The target is the peptidoglycan-binding protein CsiV from Gammaproteobacteria.

Target sequence: MKWLLLLALAVTPFYATALELDSPKAPAGLQMFWIAEYMEFNDIPMSIRSFKTREQASSVIPRLKEHLENIGSTVQVTQDNEGWTTLATADENRFYSIRLTSGQTETEGVYTVSARRPAKESETRLPLGFIRIEKQVFFDGPSVQEFTVLGTQSGQSEALAVVERMMTNDGWSTTRNYRSTRYFSRQEGQEHAHATAQPGEKGMGTLILISKELTK

Starting minibinder sequence: MRRRRRRRRRRLRRLLKAIEEFFEEYARKAVKFSPEFKRYMGDIESMAKFQHKVYEMALMQREFRKLEREYR

Backbone model:
Amino acid sequence: MKWLLLLALAVTPFYATALELDSPKAPAGLQMFWIAEYMEFNDIPMSIRSFKTREQASSVIPRLKEHLENIGSTVQVTQDNEGWTTLATADENRFYSIRLTSGQTETEGVYTVSARRPAKESETRLPLGFIRIEKQVFFDGPSVQEFTVLGTQSGQSEALAVVERMMTNDGWSTTRNYRSTRYFSRQEGQEHAHATAQPGEKGMGTLILISKELTK
Amino acid sequence: MRRRRRRRRRRLRRLLKAIEEFFEEYARKAVKFSPEFKRYMGDIESMAKFQHKVYEMALMQREFRKLEREYR
């Protein structure tokens, strides 16, 4: 069964912010720890929890499967050749997965929930000739941390100069240059950013990683 | 004054190098990963593996932020 049809249904006219990730309670008997209660990957809301247990994976998997069966109508269970078991399901609005493996003394795993669609349409305005390859946003208390990867066909010096202009136009001031990295601050030193250039894949063009730490 | 600046300058260079190394690793993964994202959405197992890679990158970012806070 292909999930493409479920993803197409998930793009009907719901605002992703109205669908906030109300992640399920932890499965019975497992203590879970948040990695991210809420983050965004390419504008898609996600939550991530990890867990550890002294039980073997084979003992835990039936409970995890039952937990997911109470969420979605079909739970897919797969195993890879590296010792990981993946359990996954979906409902109308969200996608759920649990991956786990047993180590020497304990079983560890990750429980991830994601929306099926972006929280909002992309609002990023890019310089001419740039594409956005990836964006992640983390919310860590009062700060918001963004990582963005851009691609362009121009050379590193030209690409970095364009990004510097974009940052300046957004109110950032350059505070340091170091090799292919530029450092910025804004809001009287309350916000920080870096932009680093490197060669693109197969030596073509330039990749720029932009890291921002913003106040909420 | 100058001795404090030398120690701070060495720490800054260590941080800047760590930032470059992190960016190279992160960008390489993102370039490999993002073009295949659409394919992952057509298969539940592939989407679950995608979610796990996002988790790994989130852990990398948490460790990186510890380094940034040391700079400040």

Every structure and every effect on binding described here is computed rather than measured.

## Candidate 1

Problem: How do A48Y and R65Y, both in the binder's second helix, affect the starting design?

Solution: The candidate underperforms in silico. Originally, binder Ala48 sits near target Ser97 and Arg99, while binder Arg65 hydrogen-bonds to target Gln145 and Ser211. Tyrosines might crowd the first site or disrupt those bonds, but the candidate cannot be placed reliably, so the cause is uncertain.

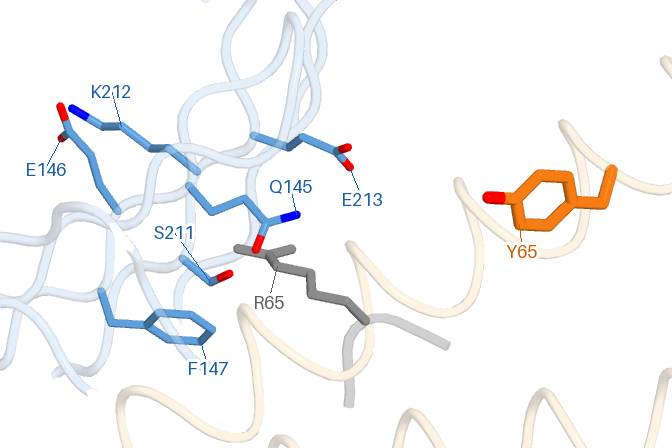
R65Y overlaid on the starting pose near target Gln145, Phe147 and Ser211, with the old side chain gray, the new orange and target residues blue. These views use one predicted model apiece and draw its polar contacts as dashes; a bond that most other predictions lack is treated as absent in the text.

## Candidate 2

Problem: What do M47Q and H52A do to the incumbent, still the starting design?

Solution: Predicted binding is essentially unchanged. Binder Gln47 keeps methionine's contact with target Phe95 and adds a hydrogen bond to Ser114. Binder Ala52 retains target Arg99 but loses Trp84. Gains and losses may cancel, and the incumbent stays.

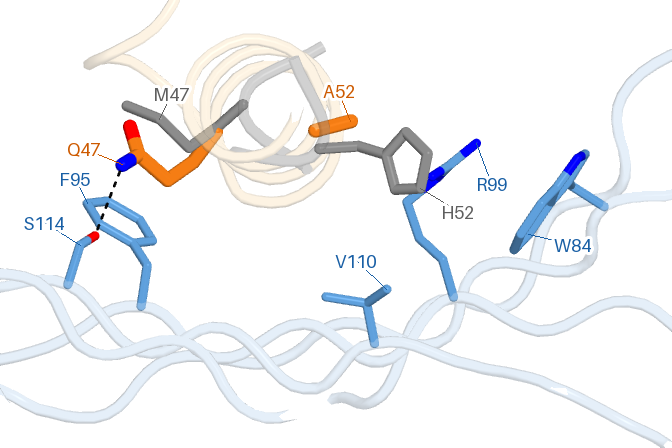
M47Q and H52A with target Trp84, Phe95, Arg99 and Ser114.

## Candidate 3

Problem: What follows from L16Y in the first helix and R72G at the binder's end?

Solution: This candidate is expected to be a weaker binder and is dropped. Binder Leu16 rests against target Arg176, Tyr178 and Tyr183, and binder Arg72 forms a salt bridge with target Glu213. Glycine cannot make that bridge, and a rigid ring may fit poorly at 16, but no dependable structure tests either idea.

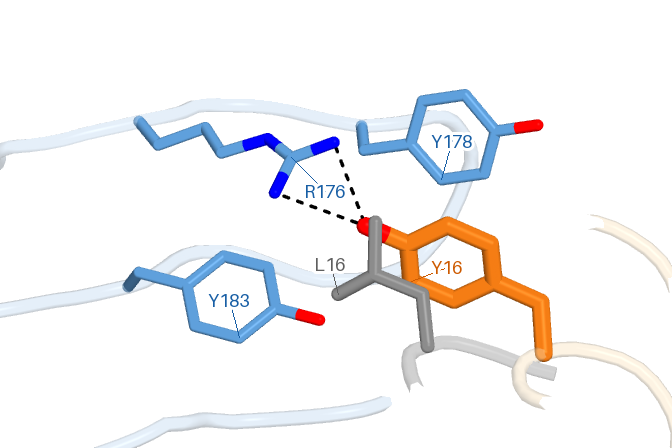
L16Y with target Arg176, Tyr178 and Tyr183.

## Candidate 4

Problem: How does the second helix respond to Q51H and E68R?

Solution: The pair is computed to be favorable and enters the incumbent. Binder His51 preserves glutamine's hydrogen bonds to target Ser97 and Ser114 while lying more broadly across their strands, reaching Phe95, Tyr96 and Val113. Binder Glu68 sat near the like-charged target Glu213; arginine forms a salt bridge there and trades a hydrogen bond to target His194 for bonds to Gln145 and Ser211. Either mutation could supply the gain.

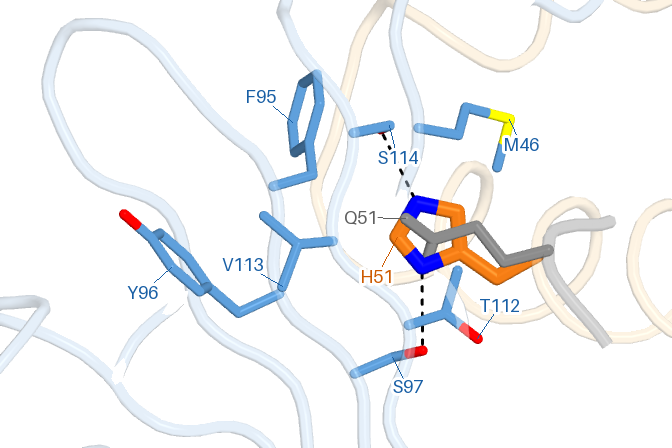
Q51H with target Phe95, Ser97, Thr112 and Ser114.

## Candidate 5

Problem: What is the effect of R13A with H52Y?

Solution: The candidate ties in silico, so neither is kept. Binder position 13 only grazes target Tyr178 as arginine or alanine, and binder Tyr52 leans on target Arg99 as histidine does.

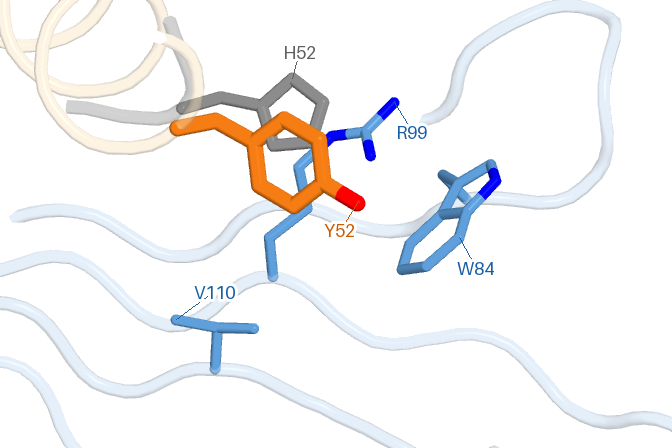
H52Y with target Trp84, Arg99 and Val110.

## Candidate 6

Problem: How do R13W and H52I fare at the same positions?

Solution: They are computed to be neutral, and the incumbent stands. Binder Trp13 makes fuller contact with target Tyr178, and binder Ile52 still meets target Arg99. Neither position appears selective.

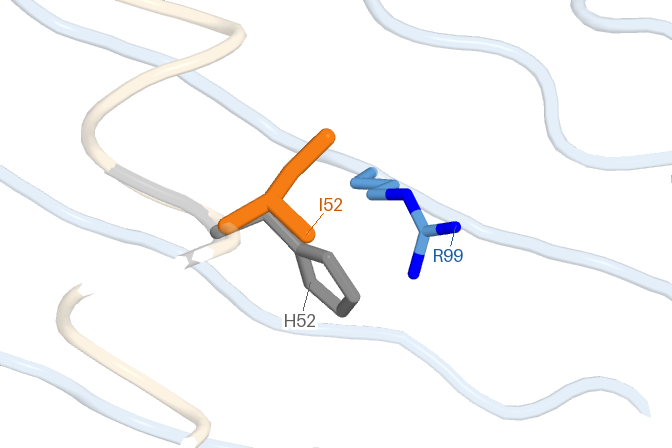
H52I beside target Arg99.

## Candidate 7

Problem: What happens with R13Q and A30M in the first helix?

Solution: Expected binding stays about level, and neither is adopted. Binder Gln13 remains peripheral. Binder Met30 extends beyond alanine's reach, covering target Glu134 through Gln136, Phe147 and Val149. However, binder Tyr26 loses its hydrogen bond to target Glu134, possibly offsetting the added packing.

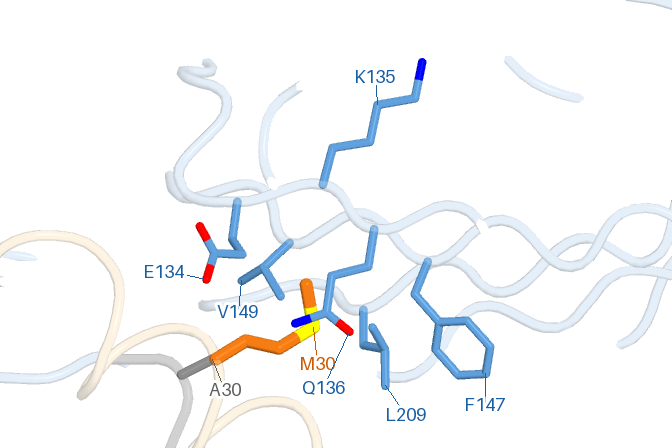
A30M with target Glu134, Gln136, Phe147 and Val149.

## Candidate 8

Problem: How does a candidate carrying E20Q and M47K compare?

Solution: It underperforms heavily in silico and is discarded. Binder Gln20 lacks glutamate's salt bridge to target Arg179. Binder Lys47 still touches target Phe95, but brings a charge where methionine was nonpolar. Partly burying that charge may be costly, though the two effects are not separated.

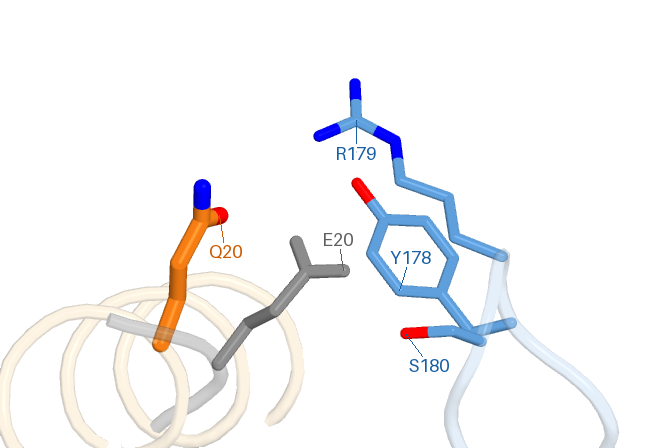
E20Q with target Tyr178, Arg179 and Ser180.

## Candidate 9

Problem: What results from combining K17E and H51Y?

Solution: A much weaker binder is expected, so the incumbent remains. Binder Lys17 merely brushes target Tyr178, whereas binder His51 bonds to target Ser97 and Ser114. Tyrosine may be too large to reproduce that fit, but without a trustworthy model of the complex this is conjecture.

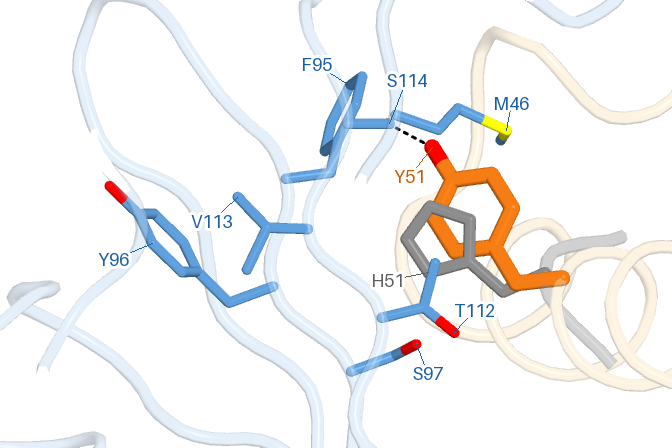
H51Y with target Phe95, Ser97, Val113 and Ser114.

## Candidate 10

Problem: What if H51Y is paired with H52D instead?

Solution: The combination is computed to be unfavorable and is set aside. Binder Asp52 gains a salt bridge to target Arg99, but binder Tyr51 loses the hydrogen bond to target Ser97 and contact with Phe95, Tyr96 and Val113. Both candidates containing Tyr51 fall behind, suggesting that histidine suits this site better.

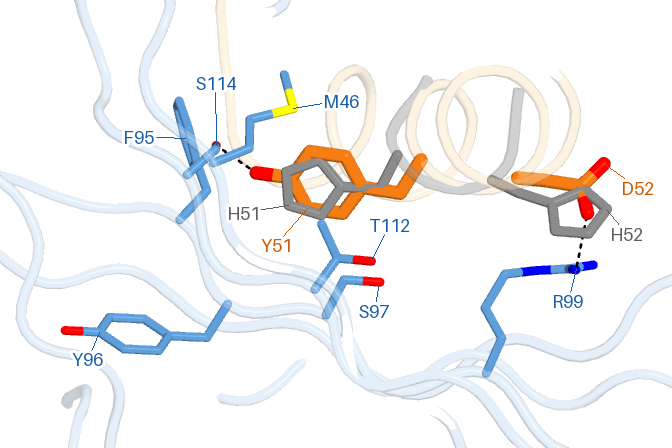
H51Y and H52D with target Ser97, Arg99 and Ser114.

## Candidate 11

Problem: Where do L16Q and E20S leave the design?

Solution: It roughly matches the incumbent in silico without replacing it. Binder Gln16 exchanges some of leucine's packing for hydrogen bonds to target Thr181 and Tyr183. Binder Ser20 gives up the salt bridge to target Arg179. Unless the new bonds compensate, that bridge seems dispensable, which casts suspicion on M47K in candidate 8.

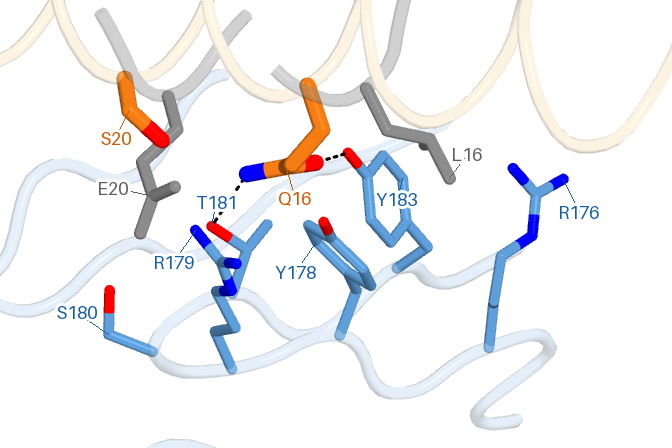
L16Q and E20S with target Tyr178, Arg179, Thr181 and Tyr183.

## Candidate 12

Problem: What do K53H and A58W do in the second helix?

Solution: The candidate is expected to be a much stronger binder and becomes the incumbent. Binder Lys53 had no lasting contact, while histidine lies against target Phe41 and hydrogen-bonds to Glu134. Binder Trp58 keeps alanine's contact with target Phe138 and also reaches Ile35. Both rings plausibly cover underused hydrophobic surface, though their separate contributions are unknown.

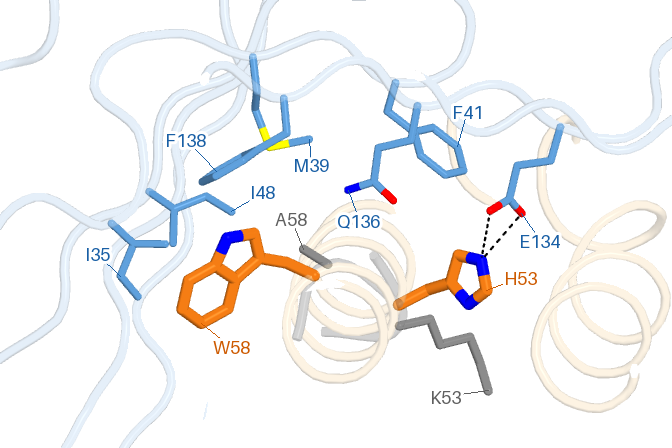
K53H and A58W with target Ile35, Phe41, Glu134 and Phe138.

## Candidate 13

Problem: How does replacing two phenylalanines, through F33Y and F64N, play out?

Solution: The candidate underperforms in silico, and both phenylalanines stay. Binder Phe33 contacts target Phe41, but tyrosine finds no stable partner. Binder Phe64 rests on target Phe147, which asparagine hardly reaches. Lost aromatic packing at either site could explain the decline.

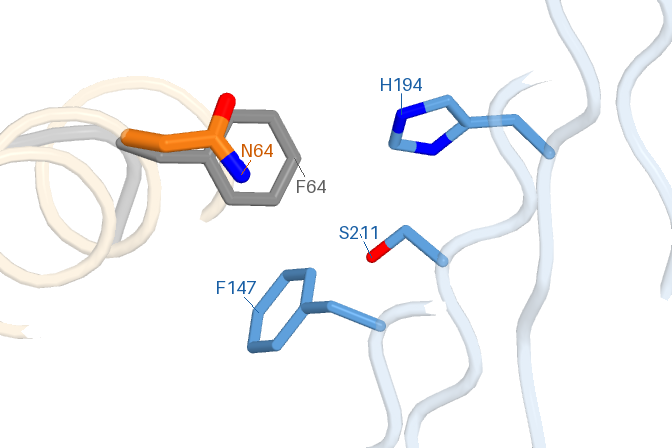
F64N with target Phe147, His194 and Ser211.

## Candidate 14

Problem: How does introducing two hydroxyl groups, through F23S and I44T, play out?

Solution: The candidate outperforms the incumbent in silico and succeeds it. Binder Phe23 lay against target His194, Thr196, Leu209 and Ser211, a largely polar patch. Serine hydrogen-bonds to that histidine and threonine, which may suit the patch better. Binder Thr44 retains isoleucine's contacts with target Gln76 and Ala88 while losing Thr89 and Ala90. Neither mutation can be credited alone.

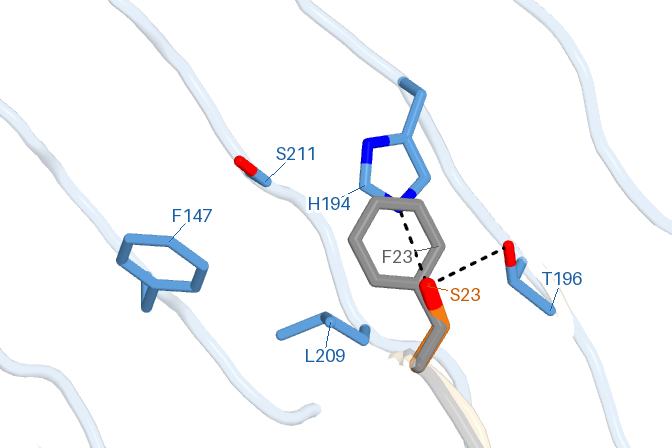
F23S with target His194, Thr196 and Leu209.

## Candidate 15

Problem: What comes of Y26W together with Q61K?

Solution: The computed effect is negligible, and the incumbent holds. Binder Tyr26 and Gln61 each hydrogen-bond to target Gln136, and both replacements forfeit that bond. In apparent compensation, both reach target Phe138, and the lysine forms a salt bridge with target Asp140.

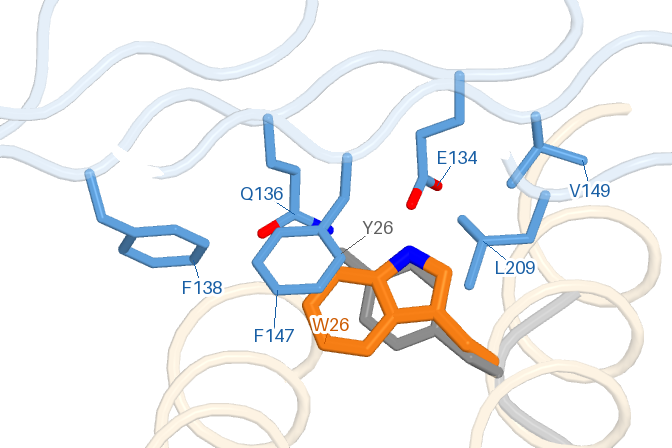
Y26W with target Gln136, Phe138, Phe147 and Leu209.

## Candidate 16

Problem: How do R13N and L16R affect the incumbent?

Solution: Similar binding is expected, and neither is retained. Binder Asn13 only skims target Tyr178, as arginine does. Binder Arg16 maintains leucine's contacts with target Arg176, Tyr178 and Tyr183, so its long, flexible chain may pack well enough to tolerate the neighboring positive charge.

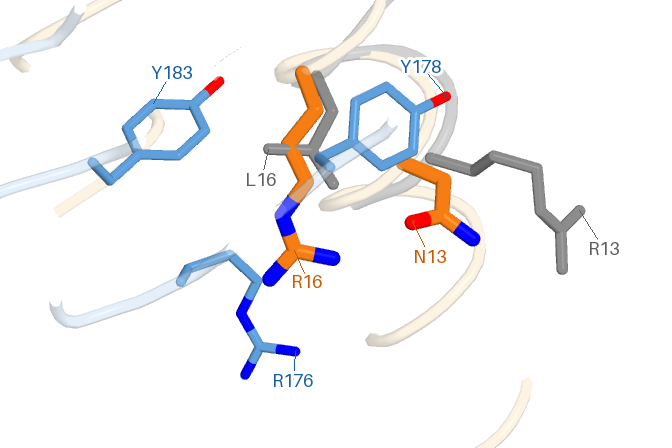
R13N and L16R with target Arg176, Tyr178 and Tyr183.

## What the predictions favor

The best design carries F23S, I44T, Q51H, K53H, A58W and E68R, and is expected to be a much stronger binder than the starting design.

Final sequence: MRRRRRRRRRRLRRLLKAIEEFSEEYARKAVKFSPEFKRYMGDTESMAKFHHHVYEMWLMQREFRKLRREYR

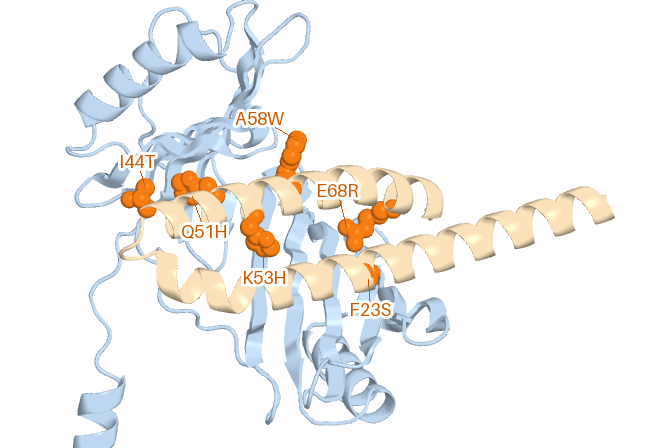
The final complex, with the target pale blue, the binder pale orange and side chains that differ from the start as orange spheres.

The predictions favor two helices that cover the hydrophobic patches on the target's strands. Binder Phe22, Tyr26 and Phe64 gather around target Phe147; binder Phe37, Phe50, His53 and Val54 around target Phe41; and binder Trp58 spans target Ile35 and Phe138.

Polar patches appear to prefer matched partners: histidine at binder position 51 for target Ser97 and Ser114, histidine at 53 for target Glu134, serine at 23 for target His194 and Thr196, and arginines at 65, 68 and 72 near target Asp140 and Glu213. Because mutations come in pairs, these individual preferences are inferences.

Binder positions 13 and 52 accept varied side chains, and 16 accepts leucine, glutamine or arginine. The predictions argue most consistently against tyrosine at 51. More tentatively, they discourage lysine at 47, glutamate at 17, tyrosine at 16, 48 or 65, glycine at 72, and giving up the phenylalanines at 33 and 64.